# Reshaping a minibinder against a glyoxalase-related protein

The target is a glyoxalase-related protein domain-containing protein from Ketogulonicigenium vulgare, possibly a single domain of it.

Target sequence: MARIDHLKTEARALRAQNPHLTHSAALESVAQSHGYRDWNTASADAQRPLELGAPVAGHYLGHAFTGRLLDVQTLDASGRQRLTVQFDTPIDVVESQHFSAYRQRATATVEANGVSPARLGNGTPQMQIWRDSRRM

Starting minibinder, 85 residues: DSIFIIFLKSLFKVAKLLREGKIDKIKARKILEKIKKEVEKELSGDDRRLLEILFIIIEDYIDDYDNYDGDLEQLLEVLENMINQ

Computed backbone of the complex, before any changes:
Amino acid sequence: MARIDHLKTEARALRAQNPHLTHSAALESVAQSHGYRDWNTASADAQRPLELGAPVAGHYLGHAFTGRLLDVQTLDASGRQRLTVQFDTPIDVVESQHFSAYRQRATATVEANGVSPARLGNGTPQMQIWRDSRRM
Amino acid sequence: DSIFIIFLKSLFKVAKLLREGKIDKIKARKILEKIKKEVEKELSGDDRRLLEILFIIIEDYIDDYDNYDGDLEQLLEVLENMINQ
């Protein structure tokens, strides 16, 4: 599930630093560091639709962000949502050797898994977003 | 001028005409689609990715003005700086 993938990435990093941990133990440890009782609770929370005002994190055009939802529109029964995110820190969406273009907020459509169907030519989603559990 | 700079100048003109009210969003979108097709044929790698991001910025302004009302001014500054380097 795309909304839980960031915790899975954290667990892989934890195992790289602590090779004695099993995969399951790393997942449980990461869930607990985010304030969840266990991995099943974290995974269930990742399934819930995002709501207005929720603290969120993710990637926008491949750039990491944290922020809050300013607007949420459910588009259809499949769970597609049109989201407007206010970033905590402006994102340099252009990030090149010679110039920058900062964006403080962005609107994107995501599917129920929190991933935009719209993509850059290299396959990078316009947005991948999840609930920022450390700020709930 | 490199082909990349030629495309930047084309985007600058579209953004400027939009800001000045000399073209509407329907005409701007038609011009952008033409430029997108040429970019896909002529460029690859980082130059193409950058132009794709700039397309998104202009299109967001066209499609959702209330959420992106400052972005066109920022875009014009960015494009002018890129062209003049």

The site spans target strands and loops. On binder helix 3, L50 and I53 meet the hydrophobic target residues L61, V93 and V94, while E52 hydrogen-bonds to the backbone of target G121. Binder D60 and D71 form salt bridges with target R103, and binder Y68, in the loop between helices 3 and 4, lies against target R103, A106 and T107. On helix 4, V78 and M82 touch target A101 and F99, respectively.

All structures and binding effects here come from computation, not experiment. Each mutant is built from and compared with the reference, the best design so far. Swaps always name binder residues.

## The helices and their connecting loop

D46E/L75V is predicted to strengthen binding and becomes the reference. Neither original residue has a steady target contact, and the longer E46 only grazes target S96. Elsewhere, binder I53 gains packing against target V94, and binder N81 against target F99, so the benefit may be indirect.

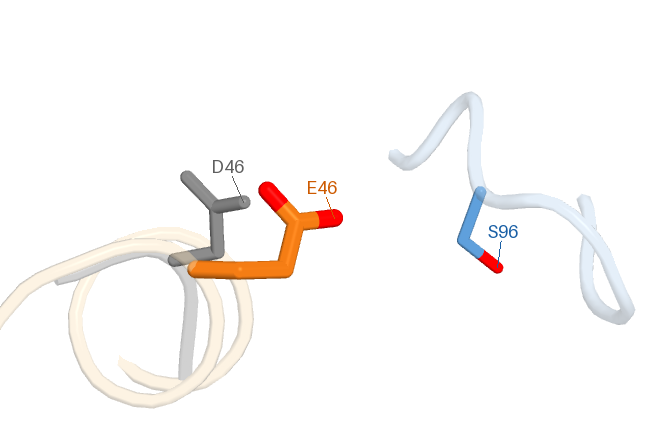
D46E is shown near target S96, with the old side chain gray, the new one orange and target residues blue. Only one of the repeated predictions is pictured each time, with dashes for its possible hydrogen bonds; some don't hold up in repeat predictions, and the text doesn't count them.

R48T/Y68E is a poorer predicted binder and is dropped. Position 48 stays clear of the target. Glutamate at 68 gives up tyrosine's packing on target R103 and A106 and its hydrogen bond to the T107 backbone, merely brushing R105. Negative charge apparently does not make up for the ring.

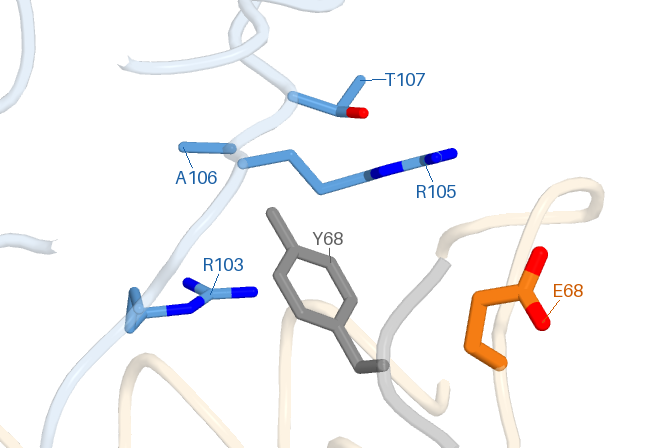
Y68E is shown with target R103, R105, A106 and T107.

E80L/N81K/M82K is predicted to weaken binding. On helix 4, position 80 makes no contact, K81 leaves target F99, and K82 still rests on it. The binder shifts, and its loop loses hydrogen bonds to target T107. Adjacent positive charges may be unsuitable beside an aromatic ring.

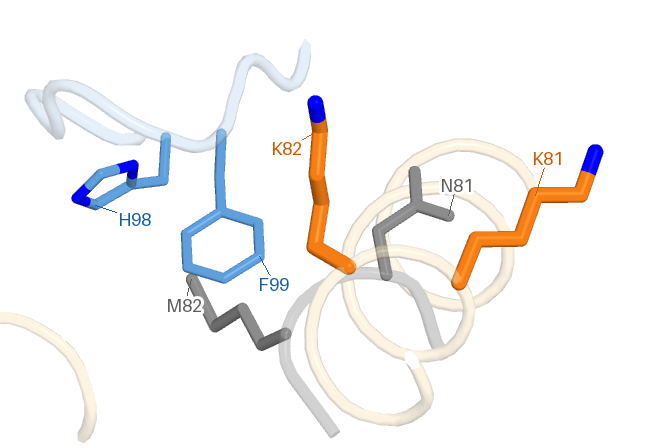
M82K and N81K appear near target H98 and F99, with the old binder laid onto the new pose.

With E52A/N67F, predicted binding is much weaker. Neither new side chain can supply the old hydrogen bonds, from E52 to target G121 and from N67 to target R105 and T107. The mutant cannot be placed reliably, so its contacts are unknown.

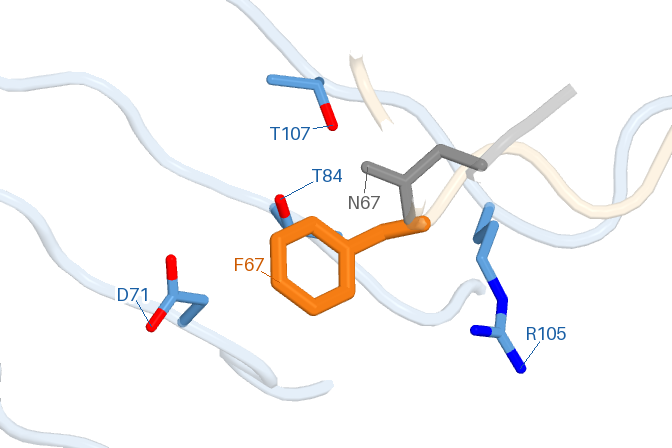
N67F is shown with target D71, T84, R105 and T107.

R48N/L50Y is a far poorer predicted binder. Position 48 again makes no contact, and Y50 meets target V94 and S96 as leucine does. However, binder R49 loses its hydrogen bond to the target E95 backbone, suggesting that the bulkier ring disturbs its neighbor.

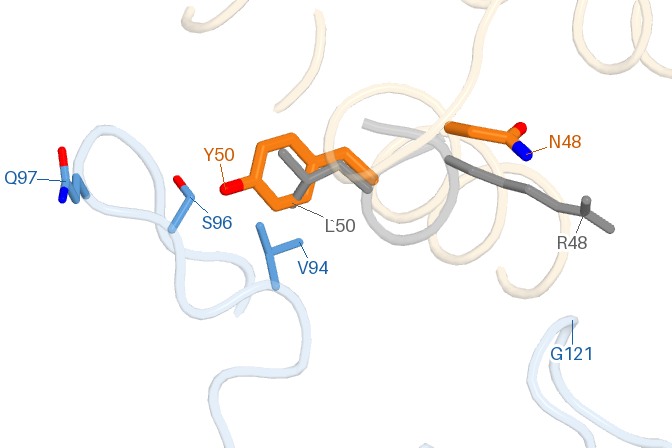
L50Y and R48N appear with target V94, S96, Q97 and G121.

## Around target Y60, R103 and R105

I57Q/D60E is predicted to strengthen binding, and both swaps carry forward. On helix 3, I57 only skims the target, whereas Q57 hydrogen-bonds to target Y60 and R103 and packs against V93. E60 keeps the salt bridge to target R103, adds hydrogen bonds to Y60, Q126 and the T107 backbone, and lies against Y60 and T107. An amide and a longer acid probably reach polar partners that the old pair leaves unused.

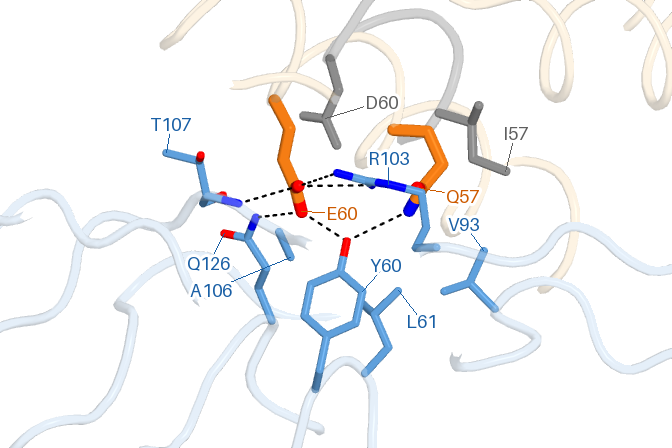
D60E and I57Q are shown among target Y60, V93, R103, T107 and Q126.

E52L/D64E/Y68R is a better predicted binder and becomes the reference. In the loop, D64 hydrogen-bonds to target T84 but sits near the like charge of target D71. The longer E64 instead forms salt bridges with target R103 and R105, a plausible source of the gain. The other swaps look less helpful: L52 gives up the hydrogen bond to target G121, and R68 trades tyrosine's packing on target R103 for packing on the like-charged R105. Their separate effects are unknown.

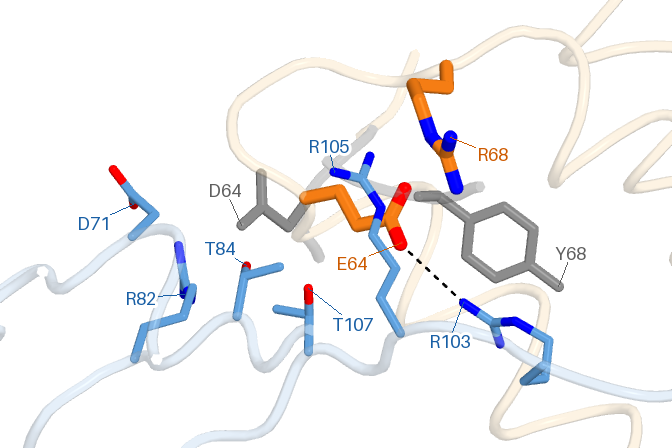
D64E and Y68R are shown with target D71, T84, R103 and R105.

Y65L/D66L is predicted to weaken binding greatly. Y65 lies against target D71 and T84, whereas L65 just grazes target R82. L66 cannot keep aspartate's salt bridge to target R105, and binder E64 loses its bridge there too. These polar strands seem ill suited to the leucine pair.

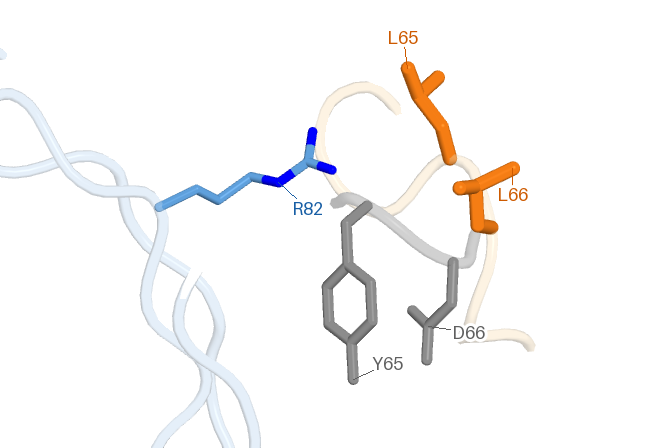
Y65L and D66L appear near target R82, with the old binder laid onto the new pose.

## Along the helices and into the loop

With Y61E/M82K, predicted binding is much weaker. M82 normally nestles against target V94 and F99, while Y61 has no steady target contact. No dependable complex emerges. Added charge might disrupt the hydrophobic contact, the binder's own fold, or both.

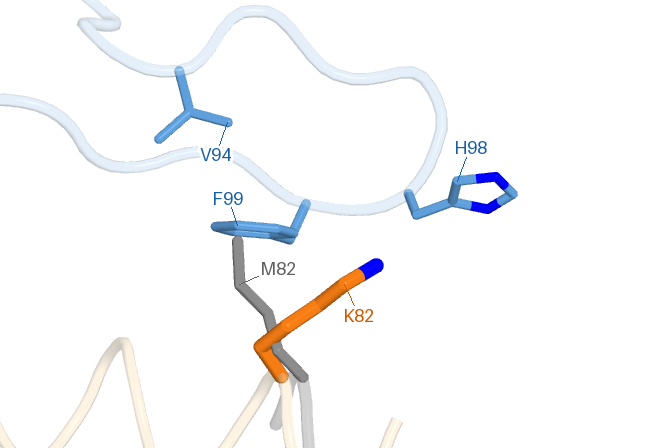
M82K is shown with target V94, H98 and F99.

R49H/I53F/Q85E is a far poorer predicted binder. In the reference, R49 hydrogen-bonds to the backbone of target V94 and E95, I53 meets target V93, and Q85 meets target F99. Histidine may be too short or phenylalanine too bulky, but the mutant's placement is too uncertain to tell.

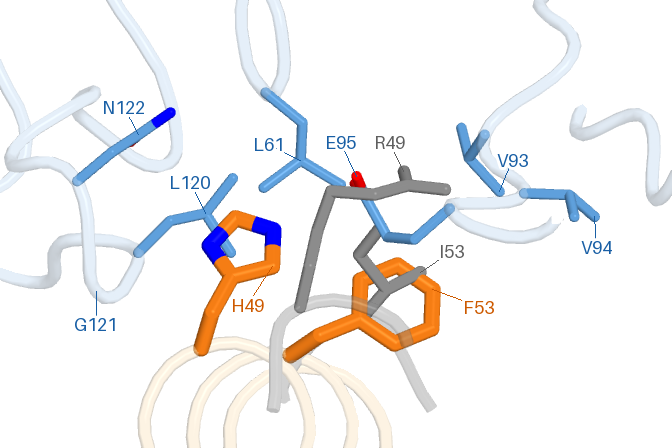
I53F and R49H appear with target L61, V93, V94 and E95.

E60D/Y65E/R68Y is predicted to weaken binding sharply. It shortens the acid that reaches target Y60, T107 and Q126, puts an acid where Y65 meets target D71, and replaces the arginine beside target R105. Without a trustworthy model, lost reach and charge repulsion remain only possible causes.

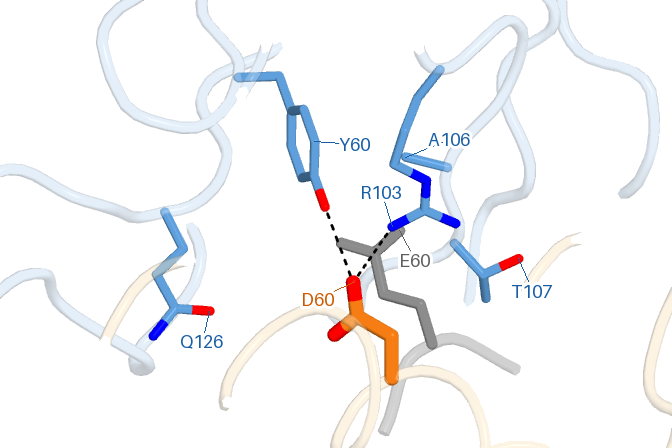
E60D is shown among target Y60, R103, A106, T107 and Q126.

L50I/I56H makes predicted binding much weaker. L50 lightly touches target V94 and S96, and I56 rests against target Q126. The new contacts are unresolved, though the more polar histidine may be a poor substitute for isoleucine's packing.

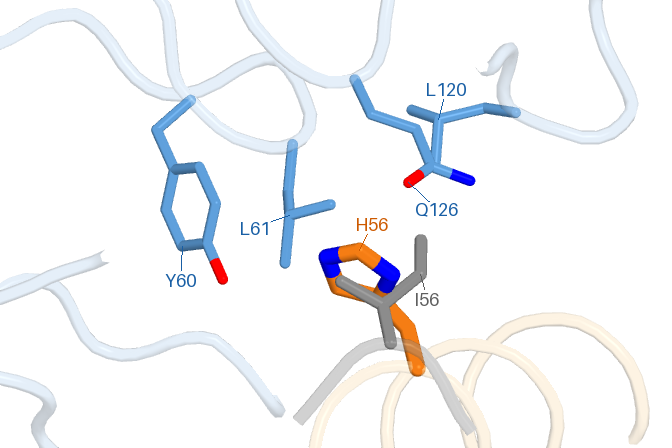
I56H is shown with target Y60, L61, L120 and Q126.

L52E/I56H is also a far poorer predicted binder, with no reliable placement. It restores glutamate beside target G121 and again replaces the isoleucine on target Q126. The recurrence casts suspicion on H56, although that swap is never tested alone.

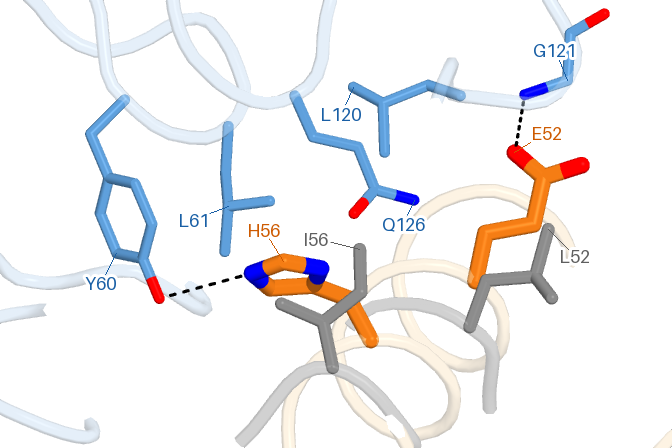
I56H and L52E appear with target L61, L120, G121 and Q126.

Y65E/L76I is predicted to weaken binding. Position 76 stays off the target. E65 loses the ring's packing on target D71 and T84 and only brushes Q73, perhaps repelled by that aspartate. Salt bridges from binder E64 to target R103 and from binder D66 to target R105 also disappear.

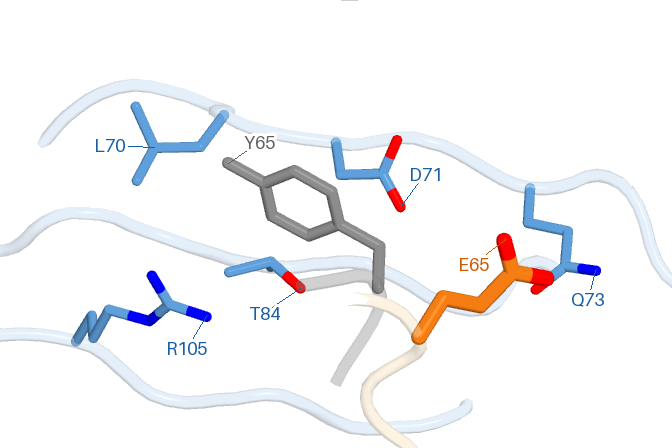
Y65E is shown with target D71, Q73, T84 and R105.

With Y61E/I83V, predicted binding is much weaker. Neither original residue steadily touches the target, and the mutant's position is uncertain, so contacts do not explain the result. Both mutants containing Y61E fare badly, hinting that this tyrosine supports the binder's fold.

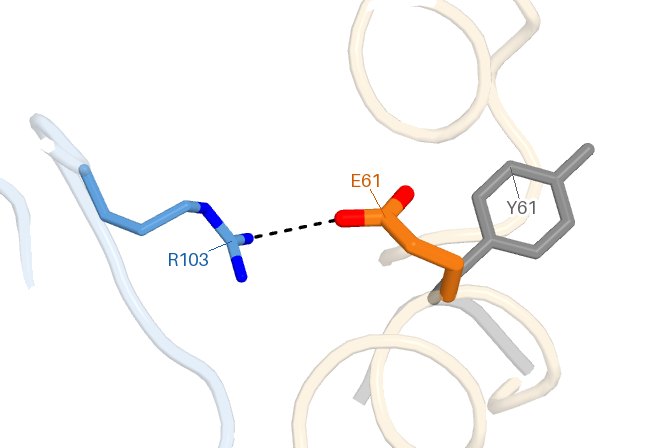
Y61E is shown with target R103.

## The flanks at target L120 and F99

L52F/R68K is predicted to weaken binding greatly. Where L52 grazes target G121, F52 packs against target L120. K68 loses arginine's contact with target R105, and binder E64 loses its salt bridge there. Binder D63 and Y65 also lose packing on the strands, so a loosened loop region may outweigh the new contact.

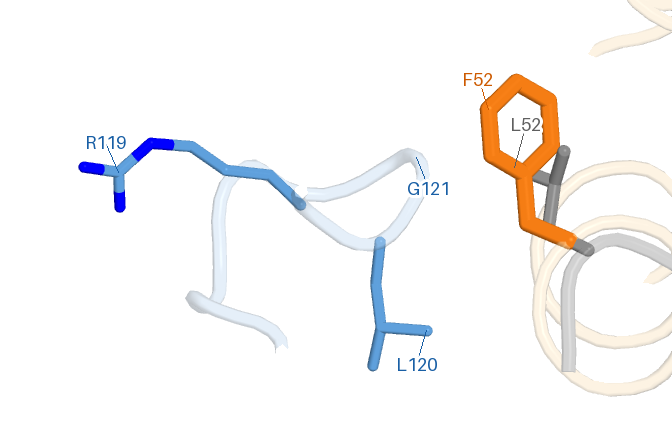
L52F appears beside target R119, L120 and G121.

L52E/I62E is a far poorer predicted binder. E52 recovers its hydrogen bond to target G121, and position 62 touches the target in neither form. Yet binder E60 loses its hold on target A106 and the T107 backbone, and binder E64 its bridge to target R103. Charge at 62 may unsettle the end of helix 3.

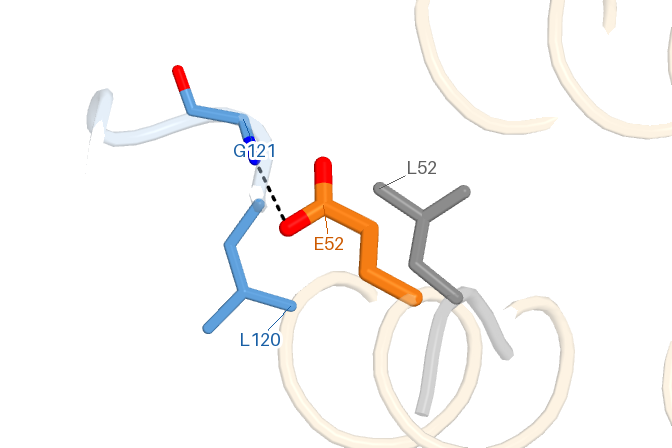
L52E appears beside target L120 and G121.

With E64D/N81K/M82K, predicted binding is much weaker. The shorter D64 loses the salt bridges to target R103 and R105, only skimming R82 and T107. K81 leaves target F99, while K82 keeps F99 but loses V94. The binder shifts and its E60 parts from target A106 and T107, suggesting that the disturbance spreads.

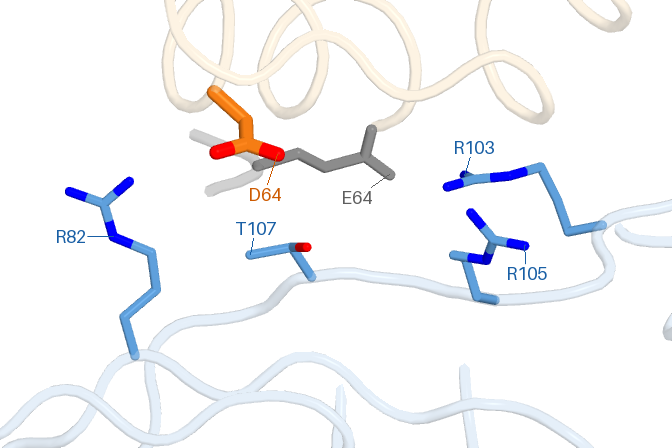
E64D is shown with target R82, R103, R105 and T107.

L52I/N81D is predicted to weaken binding. I52 gains packing against target L120, and D81 stays on target F99 as asparagine does. The contacts offer no clear explanation, though burying a charge beside the ring may carry a cost.

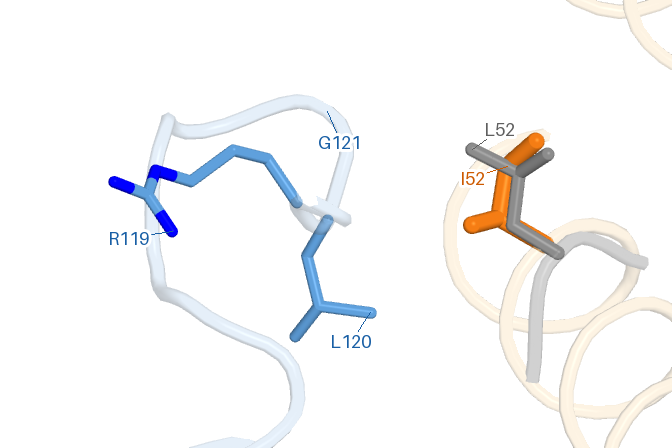
L52I appears beside target R119, L120 and G121.

## The whole interface

The best design carries D46E/E52L/I57Q/D60E/D64E/Y68R/L75V. It is a far better predicted binder than the start, and its interface is modelled with confidence.

Final sequence: DSIFIIFLKSLFKVAKLLREGKIDKIKARKILEKIKKEVEKELSGEDRRLLLILFIQIEEYIDEYDNRDGDLEQVLEVLENMINQ

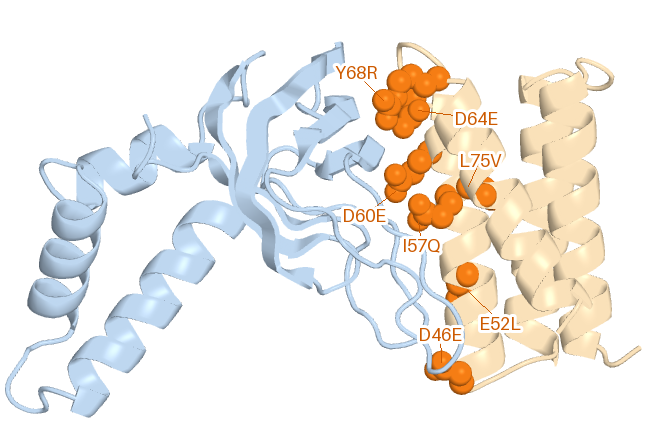
The final complex shows the target in pale blue and the binder in pale orange, with side chains that differ from the start as orange spheres.

The predictions favor a polar center with enough reach: glutamine at binder position 57 and glutamate at 60, together engaging target Y60, R103, T107 and Q126. Binder E64 bridges target R103 and R105, while binder D66 and D71 also pair with R105. Tyrosine suits position 65, against target D71 and T84.

Around this center, they favor aliphatic packing by binder I53 on target V93 and binder I56 on target Q126, with binder R49 bonding to the target backbone. Uncharged binder N81, M82 and Q85 surround target F99. Binder L52 and R68 are worth retaining, though their contacts do not show why.

Because every swap comes with others, the warnings are inferences. The predictions argue against shortening the acids at 60 and 64, charging 81 or 82, placing histidine at 56, enlarging 50, 52 or 53 to aromatic rings, and replacing Y65 or D66. They also disfavor acids at 61 and 62, where side chains with no steady target contact may hold the binder in shape.